The target was an acyltransferase from Alphaproteobacteria, possibly a single domain of it.

Target sequence: MLNEFVHIWGGGGVEIGTDTLIAAHVVITSVTHDVNGLSENRLYRDTIIRQPVLIGSNVWVGSNAVILPGVTIGDGSVIAAGAVVTRDVAPRTLVAGVPARFVRTLGASRTLPSDTCSCR

Starting minibinder sequence: SMEEIFRQMATALKAMMKSFSDDKELNDFLKKLLNLVKKMDIELMKKLLMDQKNKLMESGDEEAMEKFLEVFTVMFRLMDKLADEMEKHHQ

This is the structural model for those sequences.
């Protein structure tokens, strides 16, 4: 179920798999510019690149996270709150930080509903 | 090298200031960001970018947010490279 306060920008497209939870105030942006072209006068002006964001199934995206253009987030992964995701996230992986970095691989129990339960 | 990445950031910011020359508010922000890049102050650069994101989300100004997210994306892609370089040196 998607949170109604998810902010999608850029028109490059966003695909989100089943059973994925995206928390409030998450920003997903799908438009950028060719970074390699920014060094000279041919730069920035009309070098728009649309790069879709692909979010898998059973993913949890924490509140206030930002997901950059062209990022693919593998199934069963967790994006910590406030993280800025700059690169692809492998399946069943926890990333955190600004910019986000690998924290640990998640076991099968961590990606199951019981693993995300706060009853412990 | 880290110095080369900071130079790339400065170059990108100057190009953006030229491209957005008719947007005074964005240019003022880019000037602040450029000053931090020159000081190599990574943590204040991150804070400035994140604070501005939150400010623009609250304002509801869609045009300003769209332009800012382009800046945000370029800067964080370069900071991503910078973080990789820092990890290699600390091994």
């Amino acid at each position: 179920m998607l949170n109604e306060f998810v902010h999608i920008w850029g028109g490059g497209g966003v695909e989100i798999g089943t059973d994925t939870l995206i928390a409030a105030h998450v920003v997903i942006t799908s438009v950028t510019h060719d970074v390699n072209g920014l060094s000279e006068n041919r730069l920035y002006r009309d070098t728009i690149i649309r790069q879709p964001v692909l979010i898998g199934s059973n993913v949890w995206v924490g509140s206030n996270a930002v997901i950059l253009p062209g990022v693919t987030i593998g199934d069963g992964s967790v994006i910590a709150a406030g993280a800025v995701v700059t690169r692809d996230v492998a399946p069943r992986t926890l990333v955190a930080g600004v910019p986000a970095r690998f924290v640990r691989t998640l076991g099968a129990s961590r990606t199951l509903p019981s693993d995300t339960c706060s009853c412990r | 090298s880290m110095e080369e990445i900071f130079r790339q950031m400065a170059t990108a910011l100057k190009a953006m200031m030229k491209s957005f020359s008719d947007d005074k508010e964005l240019n003022d922000f880019l000037k602040k960001l450029l000053n931090l890049v020159k000081k190599m102050d990574i943590e204040l650069m991150k804070k400035l970018l994140m604070d501005q994101k939150n400010k623009l989300m609250e304002s509801g100004d869609e045009e300003a947010m769209e332009k800012f997210l382009e800046v945000f994306t370029v800067m964080f892609r370069l900071m991503d490279k910078l973080a990789d370089e820092m990890e290699k040196h600390h091994q």

All structures and binding outcomes here were predicted by computation, and none was measured.

The replacement E62H changed Glu62, which lay in the binder's helix 4 against the target's Trp9. The predicted effect on binding was no change, and the starting sequence remained the working design. His62 also rested on Trp9, suggesting that either side chain could cover this part of the ring.

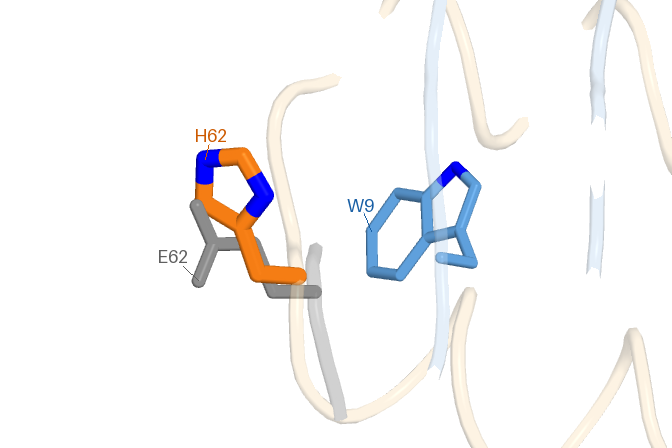
E62H beside the target's Trp9, with the old side chain gray, the new one orange and the target blue. Dashes in these pictures mark polar contacts in a single prediction; only those that persist from model to model count as bonds in the text.

Ala83, also in helix 4, only grazed the target's Pro99 and Arg101. Introducing A83I produced no shift in predicted binding, and it was not kept. Ile83 packed against both residues and the binder's Phe76 reached Pro99, but its Asp80 lost a backbone hydrogen bond with Arg101. These changes may have offset each other.

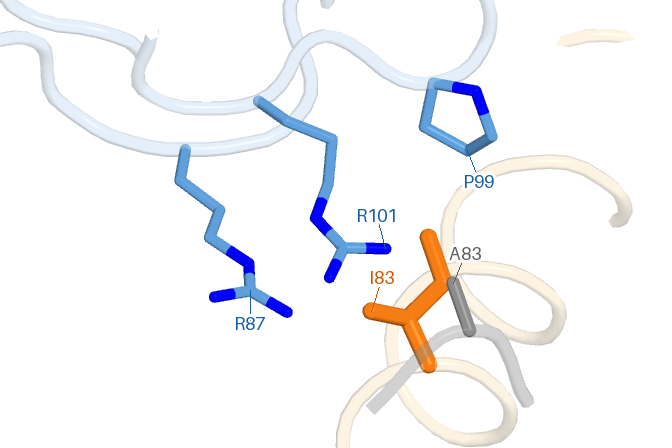
A83I with the target's Arg87, Pro99 and Arg101.

In helix 1, the binder's Thr11 brushed the target's Leu38 and Ser39. The T11N variant was predicted to bind about as well as the working design and was set aside. Asn11 made no lasting contact, so the threonine's light touch probably contributed little.

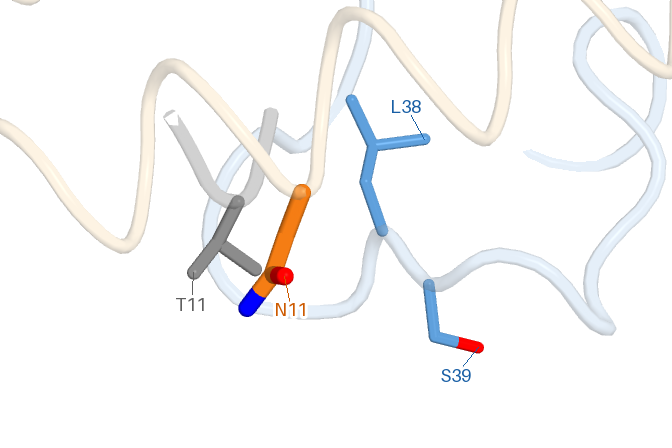
T11N with the target's Leu38 and Ser39.

F20A+E62I+F72V replaced Phe20 in helix 1, which lay on the target's Tyr44, and two helix 4 residues: Glu62, on the target's Trp9, and Phe72, on its Val66, Leu68 and Val84. The computed verdict was a loss of binding, and the variant was dropped. Ala20 and Ile62 had no stable partners, and Val72 scarcely reached Leu68. Removing two aromatic rings probably left hydrophobic surface uncovered, although no single replacement could be blamed.

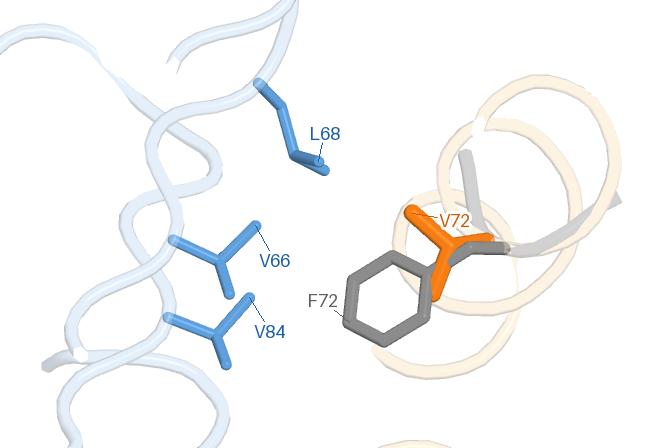
F72V with the target's Val66, Leu68 and Val84.

A12I+M57S+F76R spanned binder helices 1, 3 and 4. Ala12 had touched the target's Leu38, Met57 its His25 and Val27, and Phe76 its Val84 and Val98. Introducing the set brought a large decline in predicted binding, and it was discarded. The model could not place this binder with confidence, so its contacts were unknown. A charged arginine on a valine patch was a plausible cause, as were crowding at position 12 and lost packing at 57.

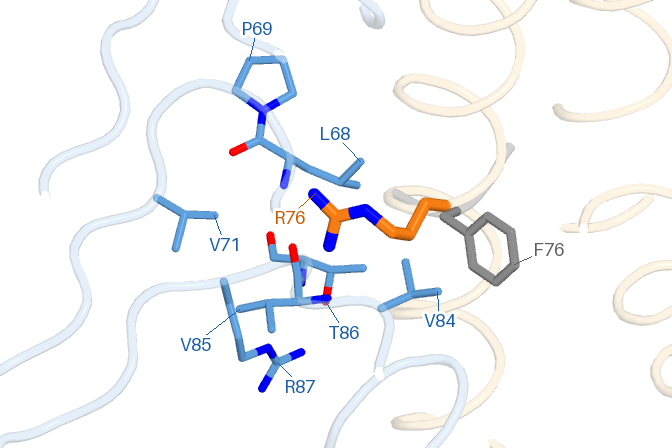
F76R laid onto the working design's pose, with the target's Leu68, Pro69, Val71, Val84, Val85, Thr86 and Arg87.

Arg77 in binder helix 4 lay against the target's Thr32 and hydrogen-bonded to it, to Gln51 and to the backbone of Pro69. The R77Q variant was predicted to bind better and became the working design. Gln77 retained only the packing and hydrogen bond with Thr32. Elsewhere, the binder's Lys14 formed a salt bridge with the target's Glu40, and its Leu78 met the target's Val35. The shorter, neutral side chain may have let the helices settle more comfortably, despite making fewer hydrogen bonds.

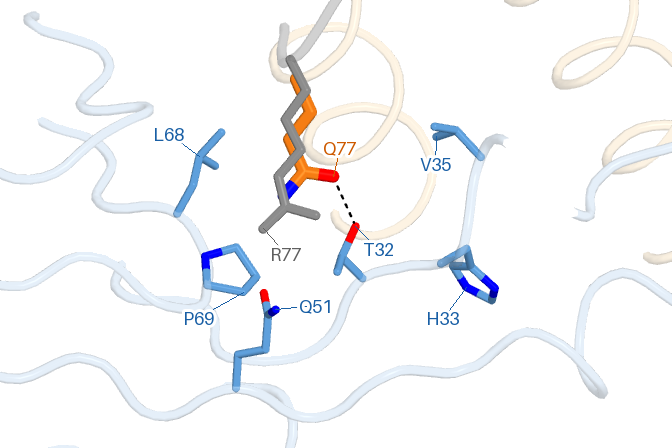
R77Q with the target's Thr32, His33, Val35, Gln51, Leu68 and Pro69.

L69R replaced Leu69 of helix 4, which nestled against the target's Trp9 and Val27. The prediction was a large loss of binding, so leucine stayed. Arg69 held Trp9 but lost Val27. Its neighbors changed too: the binder's Phe72 left the target's Val66 and Leu68, and Glu70 lost its hydrogen bond to the target's His33. This nonpolar site probably could not compensate for taking a charged group out of water.

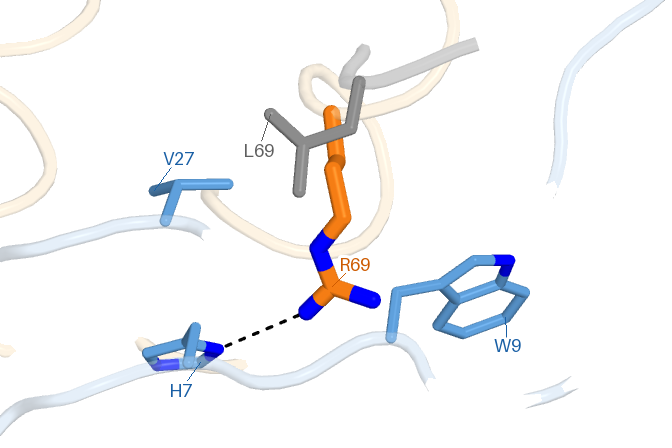
L69R with the target's His7, Trp9 and Val27.

Gln8 in binder helix 1 hydrogen-bonded to the target's Asn36. Introducing Q8R left predicted binding about where it was, and the working design stood. Arg8 also bonded to Asn36, suggesting that either long polar side chain could serve.

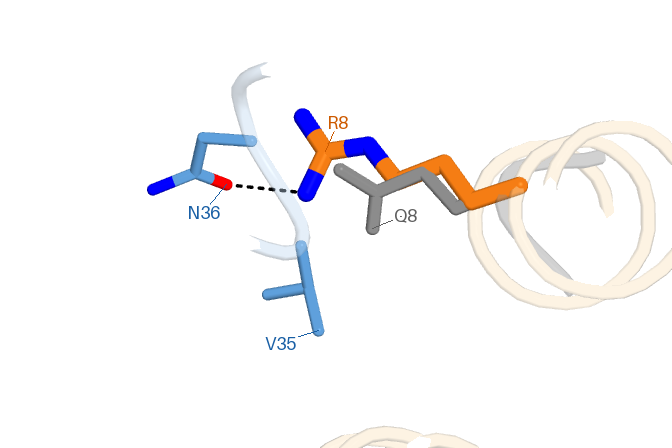
Q8R with the target's Val35 and Asn36.

F20H+E70H+T73V altered the binder's Phe20, which rested on the target's Tyr44, along with two helix 4 residues. Glu70 had touched Tyr44 and hydrogen-bonded to the target's His33, while Thr73 lay on its Thr32, Leu68 and Pro69. This variant was predicted to bind worse and was not adopted. His70 and Val73 preserved their predecessors' contacts, but His20 only skimmed Tyr44, and the binder's Leu69 shifted from the target's Val27 to Thr29. Poorer packing at position 20 was one possible cause, though it was not isolated.

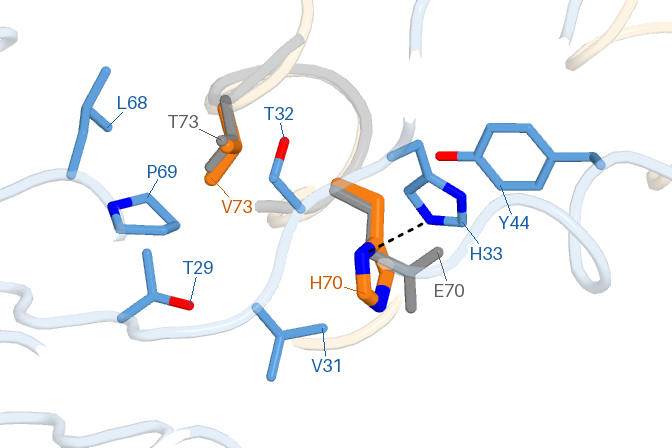
T73V and E70H with the target's Thr29, Val31, Thr32, His33, Tyr44, Leu68 and Pro69.

F72M exchanged the helix 4 ring that covered the target's Val66, Leu68 and Val84. The computed call was no change in binding, and Phe72 was retained. Met72 held only Val66, but the binder's Met50 now reached that valine too, and its Lys53 engaged the target's His25 and Val27. A large, flexible hydrophobic residue apparently sufficed, perhaps because its neighbors compensated.

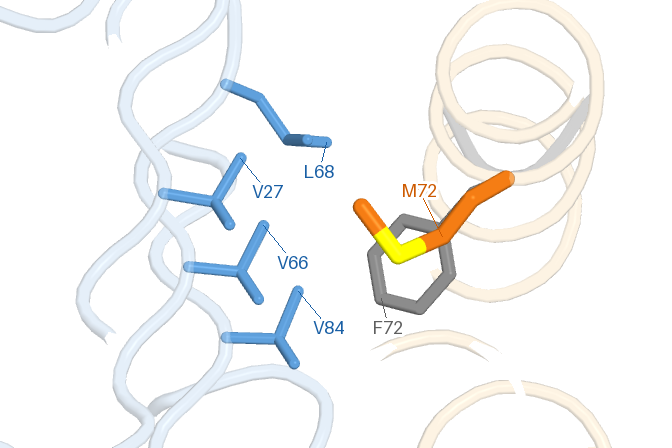
F72M with the target's Val27, Val66, Leu68 and Val84.

S19V+E70W+D80Q replaced polar residues in binder helices 1 and 4. Ser19 had touched the target's Tyr44 and bonded to its backbone, and Glu70 had contacted the target's His33 and Tyr44. Asp80 had hydrogen-bonded to the target's Thr86 and formed salt bridges with its Arg87 and Arg101. Introducing all three gave no shift in predicted binding, and none was carried forward. Val19 lay on the target's Leu38 and Tyr44, while Trp70 spread over those residues and the target's His33 and Val35. Gln80 kept the Thr86 bond but, being neutral, formed no salt bridges. Added packing may have balanced lost charge pairing.

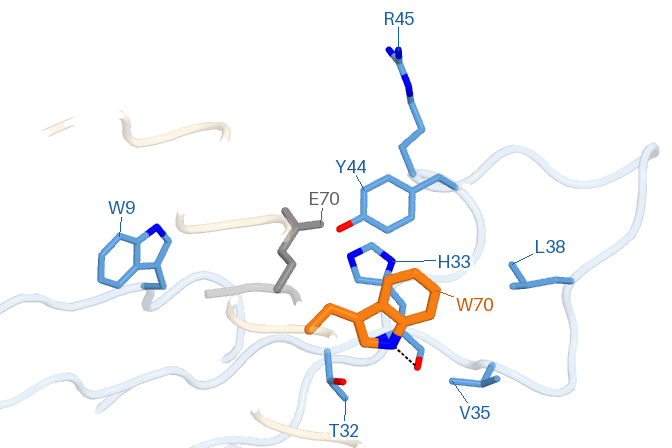
E70W with the target's Trp9, Thr32, His33, Val35, Leu38, Tyr44 and Arg45.

Leu78 in binder helix 4 leaned on the target's Val35. The L78R variant was expected to bind about equally well, leaving the working design unchanged. Arg78 hardly reached Val35, while the binder's Ala15 gained contact with the target's Leu38. The leucine's contact was probably peripheral.

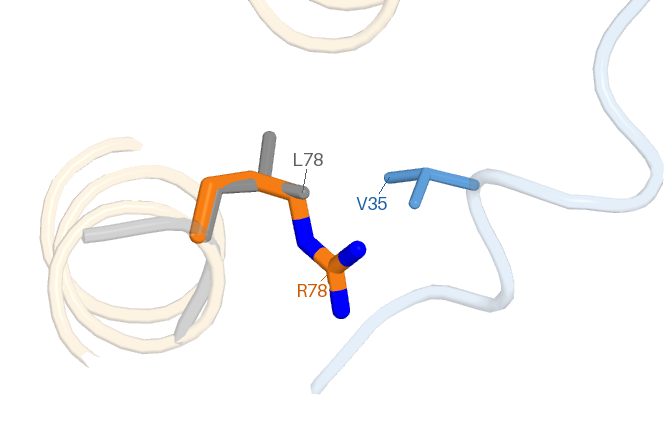
L78R with the target's Val35.

F20H+K46E+V74A involved binder helices 1, 3 and 4. Phe20 had covered the target's Tyr44, Lys46 had lain along its Val98 and bonded to that residue's backbone, and Val74 had touched its His33. The modelled result was a large loss of binding, and the variant was rejected. His20 had no persistent contact, Glu46 merely brushed the target's Val98 and Pro99, and Ala74 just grazed its Val35. The binder's Glu70 also lost its hydrogen bond to His33. Loosening several sites together probably caused the decline, but each one's share was unknown.

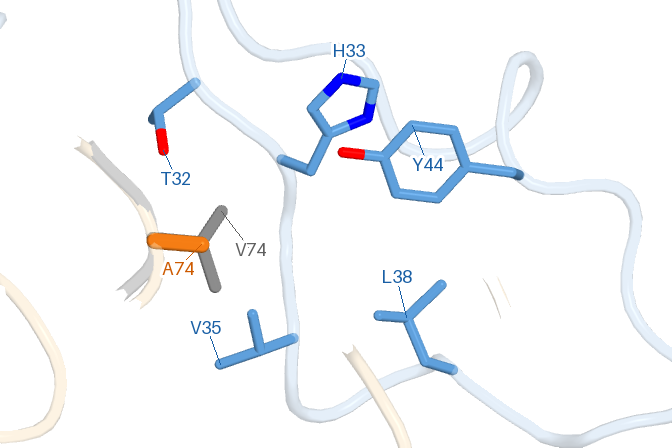
V74A with the target's Thr32, His33, Val35, Leu38 and Tyr44.

E66D+L69M+A83S lay entirely in binder helix 4, where Glu66 touched the target's Trp9, Leu69 touched its Trp9 and Val27, and Ala83 lightly met its Arg101. Introducing these replacements lowered predicted binding, so they were dropped. Yet Met69 kept both partners, Asp66 gained a hydrogen bond to Trp9, and Ser83 gained one to Arg101. Helix 1 did lose contact with the target's Ser39 and Glu40, but the contacts offered no clear explanation.

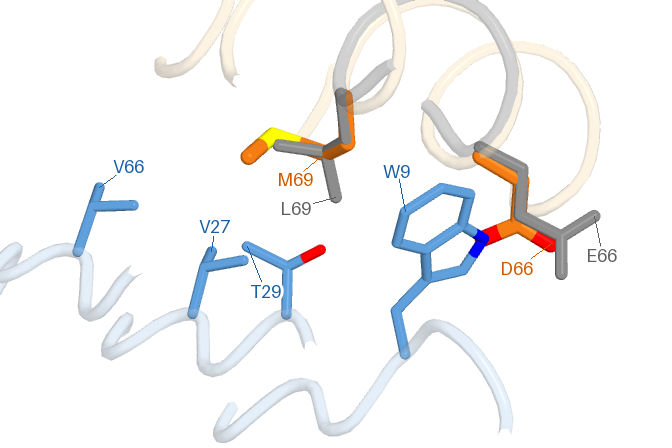
L69M and E66D with the target's Trp9, Val27, Thr29 and Val66.

S19E+M57L+D80E changed Ser19 in helix 1, beside the target's Tyr44; Met57 in helix 3, on its His7 and His25; and Asp80 in helix 4, among its Thr86, Arg87 and Arg101. The variant was predicted to bind better and became the working design. Glu19 still lay on Tyr44, without the backbone hydrogen bond, and Leu57 packed against the target's His7 and Val27. Glu80 kept the Thr86 bond and the salt bridges, adding a backbone hydrogen bond with Arg87 and packing against the target's Arg87 and Pro99. The longer acid or the branched leucine may have fitted more closely, but neither was tested alone. The salt bridge from the binder's Lys14 to the target's Glu40 disappeared, suggesting it was dispensable.

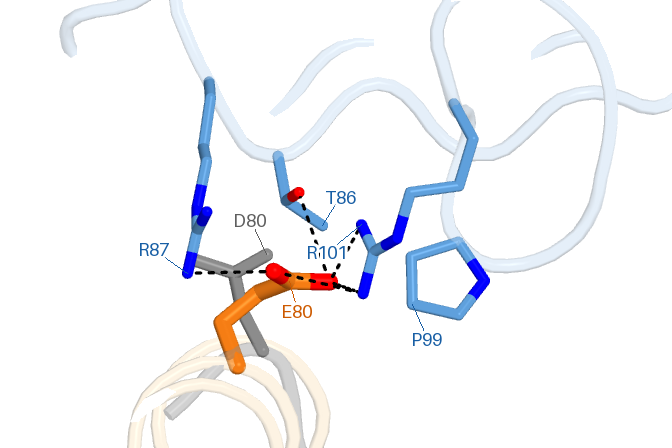
D80E with the target's Thr86, Arg87, Pro99 and Arg101.

H90N replaced His90, a loop residue near the binder's C terminus with no regular target partner. The predicted call was no change in binding, and histidine stayed. Asn90 likewise found no partner, which probably explained the result.

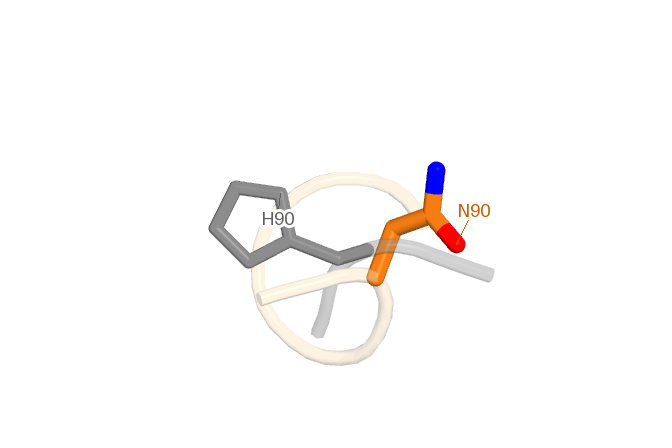
H90N, with no target residue near enough to be drawn.

D28K+E62H+A83Q changed Asp28 in helix 2, which made no sustained target contact, along with Glu62, on the target's Trp9, and Ala83, just within reach of its Arg101. Introducing them yielded no shift in computed binding, and the working design was kept. Lys28 remained unengaged, His62 lay on Trp9 and Gln83 packed against Arg101. The binder's Glu87 gained a salt bridge to Arg101, while its Gln8 and Glu80 lost hydrogen bonds, perhaps an even trade.

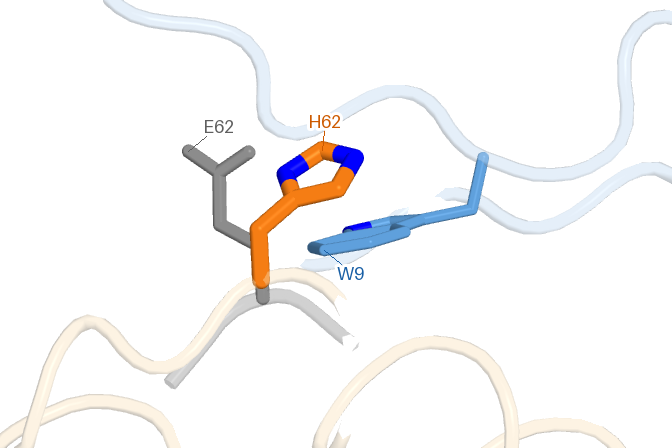
E62H with the target's Trp9.

Q8N+M50L+E66F affected binder helices 1, 3 and 4. Gln8 had touched the target's Val35 and bonded to its Asn36, Met50 had bridged its Val84 and Val98, and Glu66 had rested on its Trp9. The variant was predicted to bind worse and was set aside. Phe66 retained Trp9, but Asn8 lost the hydrogen bond and only brushed Val35, and Leu50 held Val98 alone. The binder's Phe76 and Glu80 also left the target's Pro99. Shorter reach at positions 8 and 50 may have mattered, although Phe66 could not be excluded.

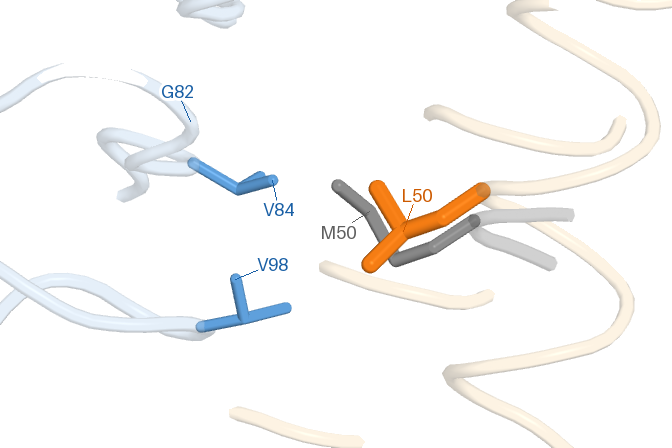
M50L with the target's Gly82, Val84 and Val98.

The best design overall carried S19E+M57L+R77Q+D80E. It was predicted to bind better than the starting design, and its interface was modelled with confidence.

Final sequence: SMEEIFRQMATALKAMMKEFSDDKELNDFLKKLLNLVKKMDIELMKKLLMDQKNKLLESGDEEAMEKFLEVFTVMFQLMEKLADEMEKHHQ

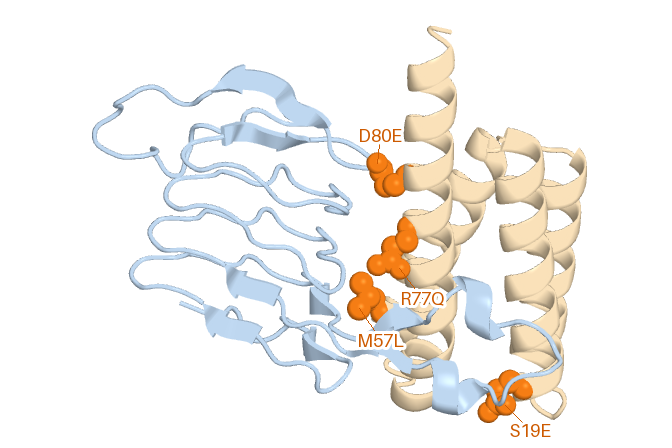
The whole final complex, with the target pale blue, the binder pale orange and the side chains that differ from the start as orange spheres.

The predictions favored an interface carried by binder helix 4, with hydrophobic side chains on the target's strands and adjoining loops. Leu69 covered the target's Trp9 and Val27, Phe72 its Val66, Leu68 and Val84, and Phe76 the patch around its Val84 and Val98. Methionine was tolerated at 72. Support came from the binder's Phe20 on the target's Tyr44, Val74 on its His33, Lys46 and Met50 on its Val98, and Leu57 on its His7 and Val27. Those positions, like 76, were changed only in combinations.

At the polar sites, the predictions preferred glutamine to arginine at binder position 77, facing the target's Thr32. The best design also had glutamate at 80, facing the target's Arg87 and Arg101, and a side chain at 8 long enough to reach its Asn36. Binder positions 11, 62, 78, 83 and 90 tolerated the single replacements tried. The clearest thing to avoid was arginine at 69. Less certainly, the predictions disfavored arginine at 76, an acid at 46, alanine or histidine at 20, and small side chains at 57, 72 and 74.